Side-chain chemistry of a minibinder against a CHC2 zinc finger protein

The site on this CHC2 zinc finger domain-containing protein from Negativicutes poses a mixed chemical problem. Its strands and loops display aromatic rings right beside charges of both signs, so a binder has to cover a greasy surface without burying those charges unpaired. The binder here is a helical miniprotein of 88 residues. All structures and outcomes are computed rather than measured, with each effect judged by comparing predicted interfaces.

Target sequence: MRDPRMEAFVQQVRAGTDILAVVQSYVSLKRKGNRYWGCCPFHSEKTASFSVVPSEGFFYCFGCHAGGDAFKFLSLIEHITPFEAILRQAEQLGIERPARKRDAQVHI

Starting binder: NELAEILEKRAEELKTEILELMADILMAMRRKLRENGMDEEIAMDYIMNLYNYIQSEINKYEEIDEDYIAVLEENVQMLREILAEVEQ

Co-folded model of the target and the binder:
Amino acid sequence: MRDPRMEAFVQQVRAGTDILAVVQSYVSLKRKGNRYWGCCPFHSEKTASFSVVPSEGFFYCFGCHAGGDAFKFLSLIEHITPFEAILRQAEQLGIERPARKRDAQVHI
Amino acid sequence: NELAEILEKRAEELKTEILELMADILMAMRRKLRENGMDEEIAMDYIMNLYNYIQSEINKYEEIDEDYIAVLEENVQMLREILAEVEQ
């Protein structure tokens, strides 16, 4: 999508989204330095090979190689698209979605 | 026995250090790729292949003995060298 208003909305939601807070709703994490470690929620394991780096806004599992940003994490755990994850985060943050071009058209 | 306990503890420390170094390499590579406008997915592919390589080397050993420890130490040193290259 190249709509400048939509791009600004996505960036605003991204800036307001704390990946650590998002992931901790689903995964028990322990801090070690600048990273957090836990057991991956996407595959079965007993070892802590799942990492979150809050300063990078990134997670990665060394066991199953899943990785990405908070919206990727939400898409995987909730079985939704990354855009749907953005919309859910926007709602939680109180950030309004810009009007779509279709929504702006007059009803006939 | 006491030796087995010492070797097991050392192996755990080295395996933990391996994962921490791989996480450092992943973040450093992602940062470099981002700075050059390149696809950051390249870093995830690289780290996946590196992890699989290390696991294949470790899995050749049936017991935690001094040879197993030496292989872990060699992999730690290799990862330190890779990290230094990436951060350069």

In the binder's first helix, L19, M22, A23, L26 and M27 lie against a target patch made of W37, V53, F58, Y60 and F62. Binder E20 and D24 pair with target K32 and R35, while binder R30, R31 and R34 gather around target E56. From the second helix, M44, I47, M48 and Y51 cover target F58, Y60, F62, H65 and G67. Each variant is made from and compared with the parent sequence, meaning the best design so far. Edits always refer to binder residues.

With E20->N + L26->G, predicted binding is greatly reduced. In the parent sequence, E20 forms a salt bridge with target K32 and a backbone hydrogen bond with target R35, and L26 rests on target Y60. The variant cannot be placed reliably on the target. Asparagine removes a charge, and glycine removes a side chain while loosening the helix, so either could be responsible.

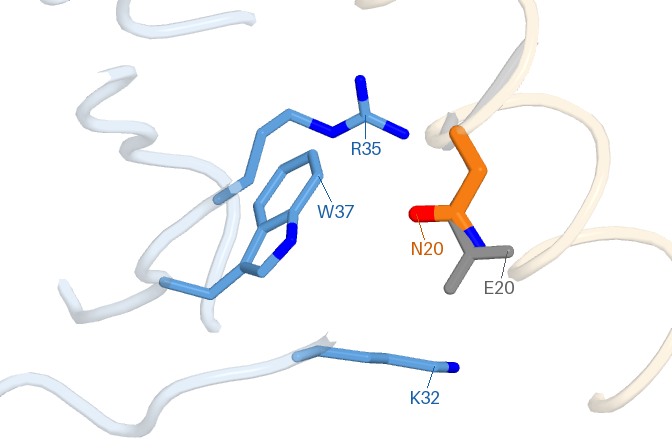
E20->N laid onto the parent sequence's pose near target K32, R35 and W37, with the old side chain gray, the new one orange and the target's residues blue. Dashes in these pictures mark polar contacts in a single prediction; only those that persist from model to model count as bonds in the text.

D24->N + R30->F is predicted to bind much worse. N24 keeps a hydrogen bond to target R35 in place of the salt bridge, and F30 still lies against target F58 but cannot pair with E56. Nearby, binder E20 loses its backbone hydrogen bond to R35 and binder R31 its salt bridge to E56. The surviving contacts appear to be a poor substitute for charge pairing, though the cost of each edit is unknown.

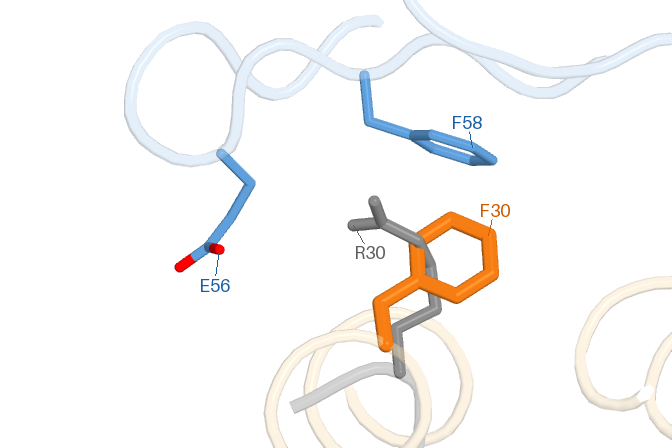
R30->F beside target E56 and F58.

E20->D + V76->I improves predicted binding. D20 keeps the glutamate's contacts with target K32 and R35 and adds a salt bridge to R35, so the shorter acid may sit better between these basic residues. Position 76, in the third helix, has no lasting contact with the target before or after, although an indirect contribution is possible. Both edits enter the parent sequence.

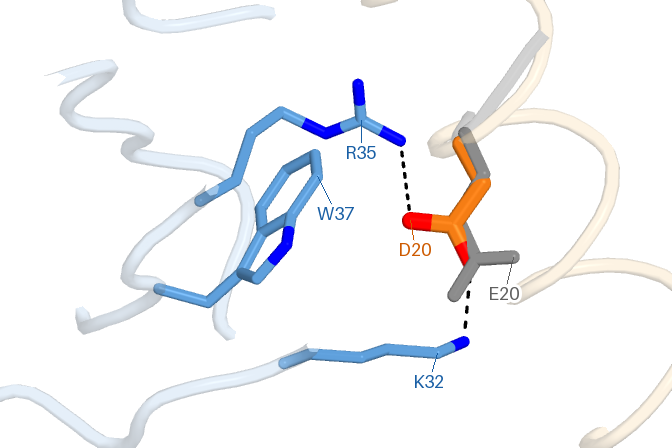
E20->D with target K32, R35 and W37.

Computed binding goes down sharply with L19->F + L26->H. The parent's L19 nestles against target W37, S49 and F62, and its L26 against Y60, but the variant has no trustworthy bound arrangement. A rigid phenyl ring may crowd the first site, and histidine may be too polar for the second.

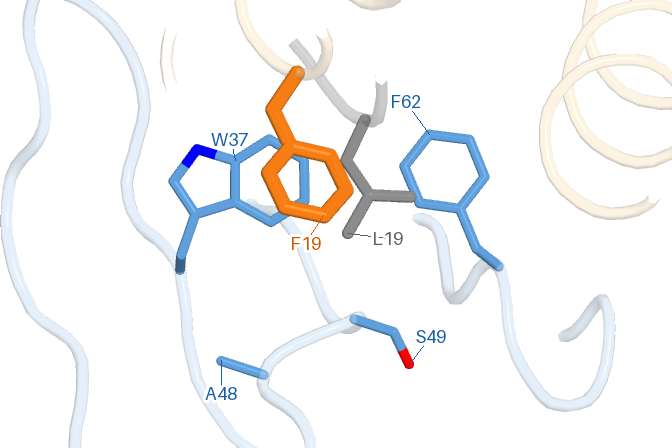
L19->F among target W37, A48, S49 and F62.

M22->Q + M48->I underperforms in silico by a wide margin. Q22 still touches target F62 and I48 still touches target H65, as the methionines do, so the contacts do not explain the loss. A polar amide against a phenyl ring is one possible cost, and a stiffer, branched side chain at position 48 is another.

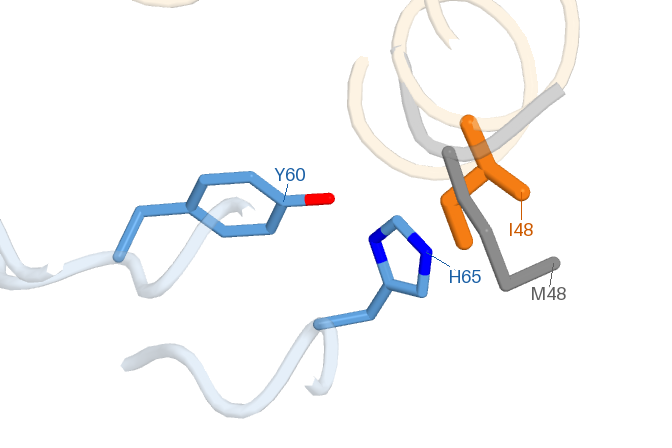
M48->I near target Y60 and H65.

L19->F + R30->Y is predicted to be very harmful. No dependable complex emerges, so only the old contacts offer clues. Tyrosine cannot reproduce the salt bridge from R30 to target E56, and phenylalanine again adds bulk where leucine meets target W37, S49 and F62. Both variants containing F19 fare badly, but each also alters another interface residue.

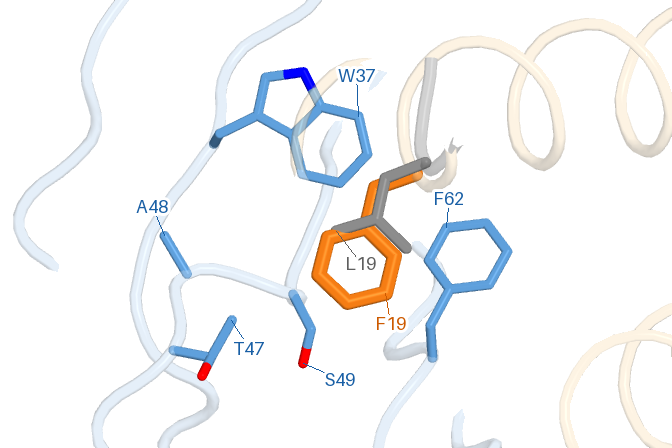
L19->F with target W37, T47, A48, S49 and F62.

For R30->P + Y51->N, predicted binding falls steeply. In the parent sequence, R30 engages target E56 and F58, while Y51 leans on target F62 and H65. The variant's position on the target is uncertain. Proline removes the charge and probably distorts the first helix, and asparagine offers far less packing surface than a tyrosine ring.

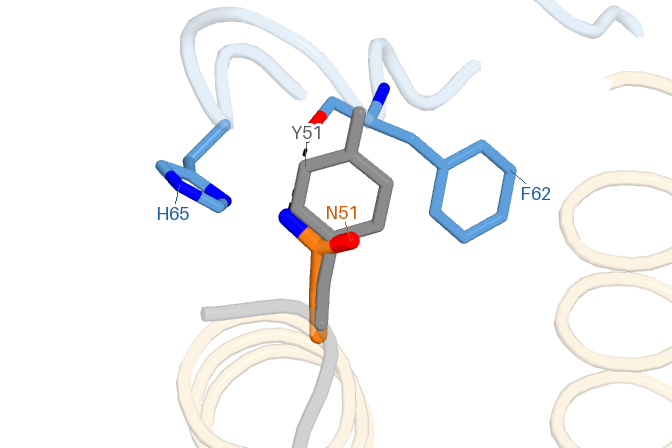
Y51->N beside target F62 and H65.

The variant L19->I + D24->S is predicted to bind far worse. I19 stays on target W37 and F62 but leaves S49, and S24 makes a hydrogen bond to target R35 where aspartate makes a salt bridge. Binder D20 also loses its packing and charge pairing with target K32. The likely problem is a general loosening around the target's basic residues, to which either edit could contribute.

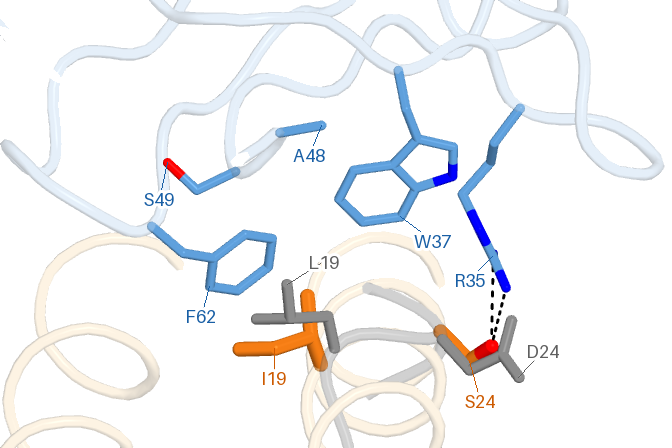
L19->I + D24->S with target R35, W37, A48, S49 and F62.

E40->T + M48->R leaves predicted binding essentially unchanged. Position 40, in the second helix, makes no consistent target contact with either side chain. R48 lies against target H65 as methionine does, perhaps because its long, flexible stem can serve the same purpose. Binder I47 gains contact with target F62, with no net benefit, and the parent sequence stays as it is.

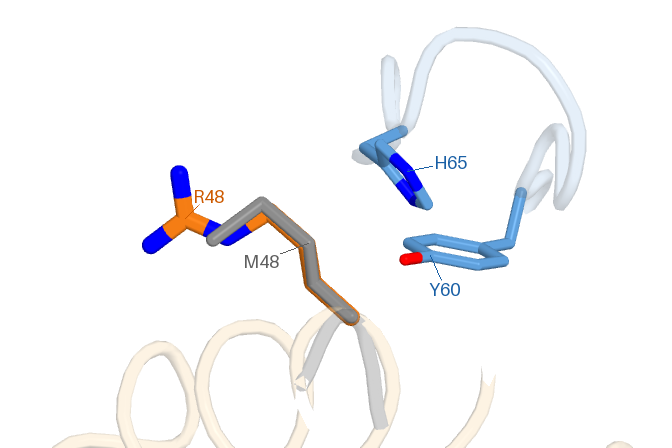
M48->R near target Y60 and H65.

With M22->V + I47->Q, computed binding goes far down. The parent's M22 covers target F62 and its I47 covers Y60, whereas the variant cannot be positioned with confidence. Valine has less reach than methionine and suits a helix less well, and glutamine brings a polar group to an aromatic surface. Either could undermine the nonpolar center of the interface.

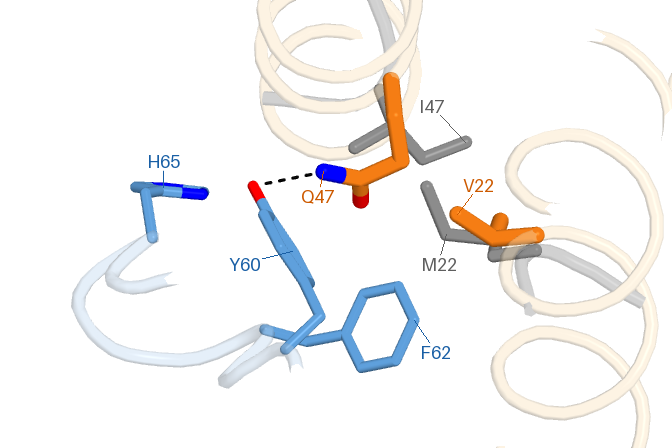
M22->V + I47->Q with target Y60, F62 and H65.

L19->I + D20->E reduces predicted binding. I19 again keeps target W37 and F62 while losing S49. The restored glutamate still pairs with target K32, but has neither the salt bridge nor the backbone hydrogen bond that D20 makes with R35. A new contact between binder I47 and target F62 does not make up the difference. The result fits a preference for leucine at 19, aspartate at 20, or both.

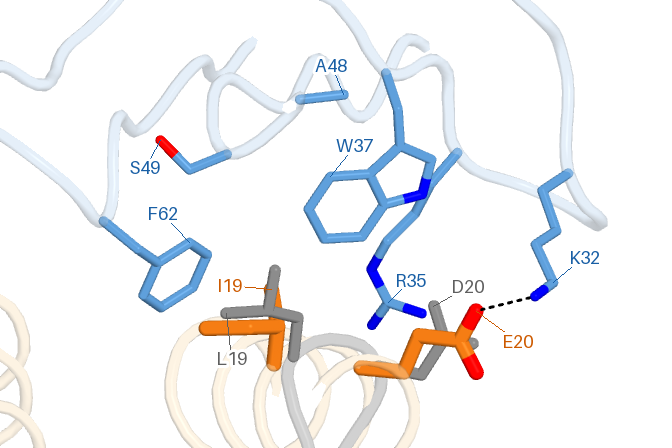
L19->I + D20->E with target K32, R35, W37, S49 and F62.

D24->A + M44->L also underperforms in silico. A24 only grazes target R35, giving up the salt bridge, and L44 keeps target F58 and Y60 but no longer reaches G67. Elsewhere, binder D20 loses its salt bridge to target K32, and binder Y51 comes away from H65. Both the missing charge and the shorter reach of leucine are plausible causes.

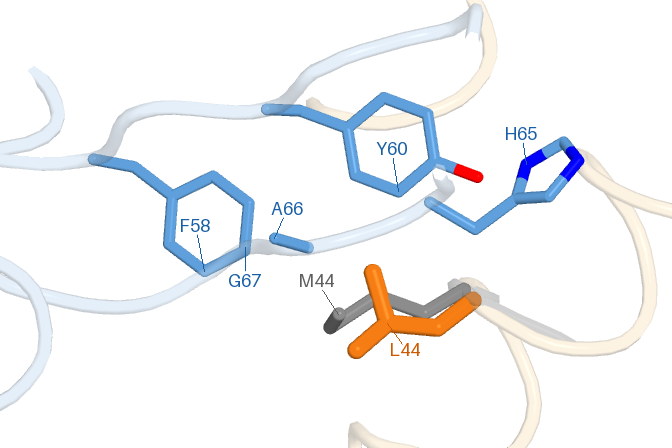
M44->L among target F58, Y60, H65, A66 and G67.

A23->L + Q77->A outperforms the parent sequence in silico. L23 meets the same target residues as alanine, namely R35, W37 and F62, and its larger side chain probably fills the space between them more completely. Binder D20 stops packing against target K32, although their salt bridge remains. Position 77, in the third helix, has no regular target contact in either form, which makes L23 the likelier contributor without proving it. Both edits are carried forward.

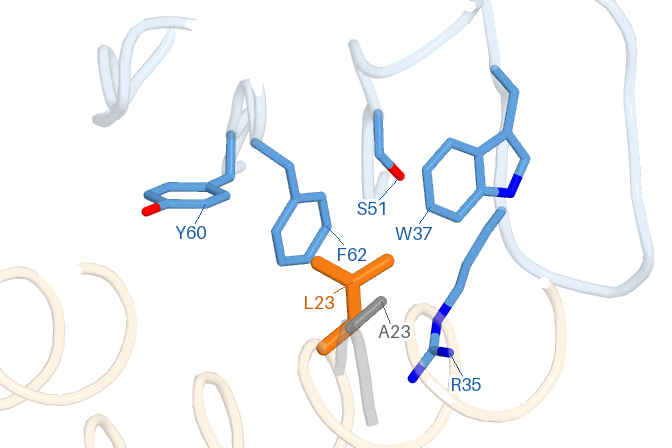
A23->L with target R35, W37, S51, Y60 and F62.

M48->K + S56->A is predicted to be harmless but brings no clear gain. K48 takes over the methionine's contact with target H65, and position 56 of the binder has no persistent target contact before or after. Like the arginine variant, this suggests that position 48 accepts a positive charge at the end of a long, flexible chain. Neither edit is kept.

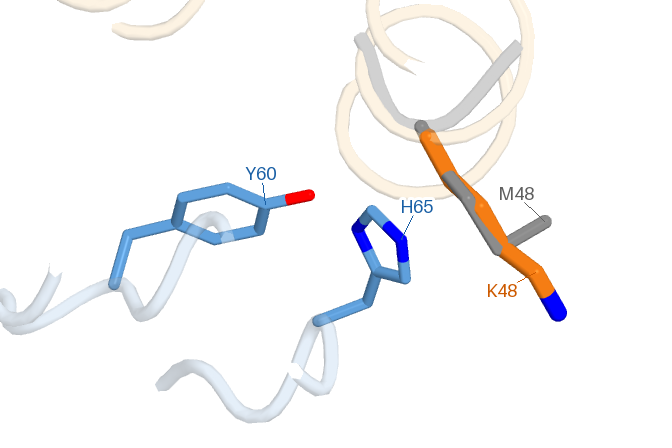
M48->K near target Y60 and H65.

Predicted binding is about the same after E57->G + E74->K. These positions, in the second and third helices, do not steadily engage the target in either design. That may be why a glycine and a charge reversal are tolerated here. The parent sequence is retained.

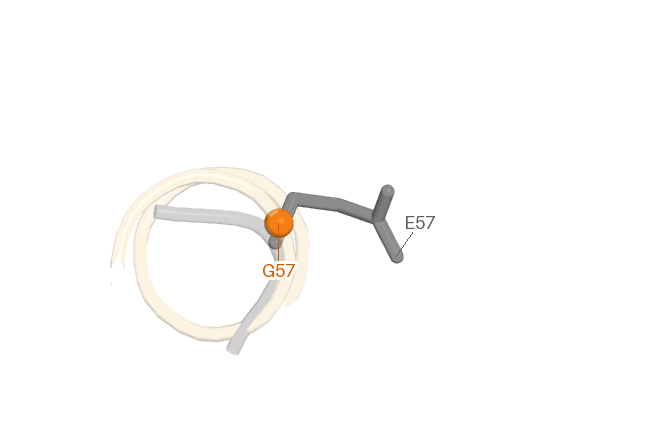
E57->G, with no target residue close enough to be drawn.

Computed binding goes up with T16->A + M27->L. Position 16 only brushes target K32, both before and after. L27 keeps the methionine's packing against target V53 and F58 and drops its contact with E56. Leucine may fit this nonpolar spot more neatly, and alanine may steady the first helix better than threonine, but their contributions cannot be separated. Both edits join the parent sequence.

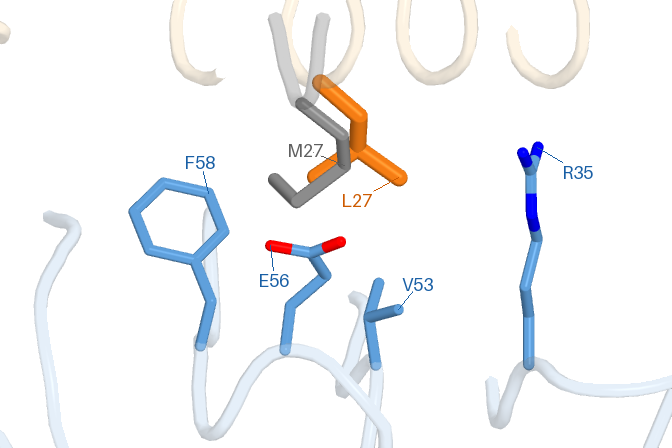
M27->L with target R35, V53, E56 and F58.

L26->F + M48->H greatly reduces predicted binding. F26 touches target F58 and Y60 just as the parent's leucine does, and H48 remains against target H65. The changes appear in their neighbors: binder M44 shifts from target F58 to H65, and binder Y51 loses H65. One or both of the new rings may be pushing the surrounding side chains out of place, and the edits are not kept.

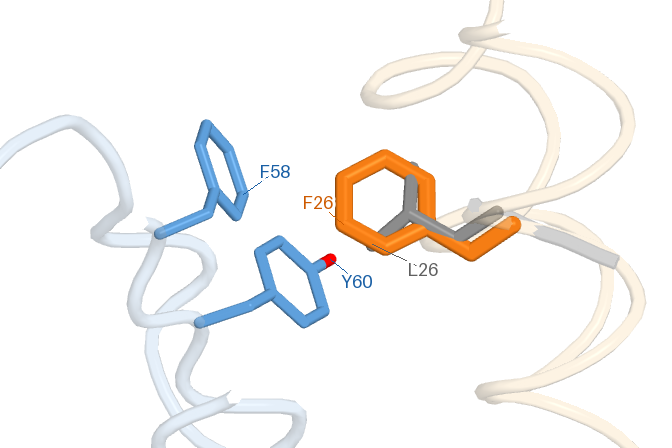
L26->F beside target F58 and Y60.

The best design overall carries T16->A + E20->D + A23->L + M27->L + V76->I + Q77->A. It is predicted to bind far better than the starting binder, and its interface is modelled with confidence.

Final binder: NELAEILEKRAEELKAEILDLMLDILLAMRRKLRENGMDEEIAMDYIMNLYNYIQSEINKYEEIDEDYIAVLEENIAMLREILAEVEQ

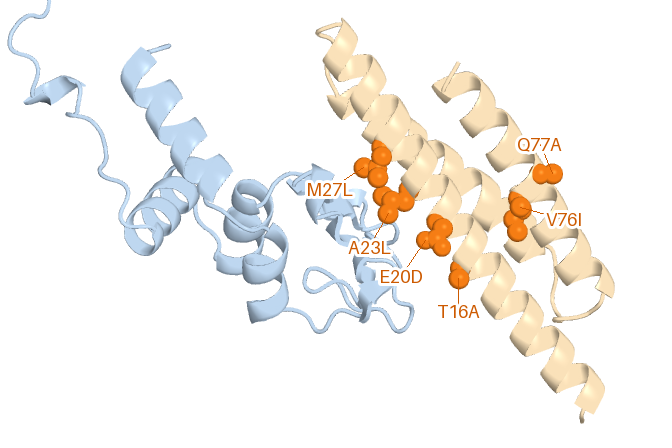
The whole final complex, with the target pale blue, the binder pale orange and the side chains that differ from the start shown as orange spheres.

Against this target, the predictions favor a largely aliphatic face laid over the aromatic patch. On the binder's first helix, that means L19 against target W37 and F62, M22 against F62, L23 against R35, W37, V53 and F62, L26 against F58 and Y60, and L27 against V53 and F58. The second helix completes the cover, with M44 on target F58, Y60 and G67, I47 on Y60, and the ring of Y51 on F62 and H65. Binder position 48 also meets H65 and appears to suit a long, flexible side chain, whether methionine, arginine or lysine.

Around that center, the predictions favor complementary charges. In the final model, binder D20 pairs with target K32 and keeps its backbone hydrogen bond to R35, though no longer a salt bridge to it. Binder D24 pairs with R35, and binder R30 and R34 pair with target E56.

Because the edits come in pairs, the cautions for single positions are inferences. The predictions argue against removing the charges at binder positions 20, 24 and 30, placing rings at 19, 26 or 48, and using beta-branched residues at 19, 22 or 48. They also disfavor polar amides at 22, 47 and 51, a shorter reach at 44, and glycine or proline in the part of the first helix that meets the target.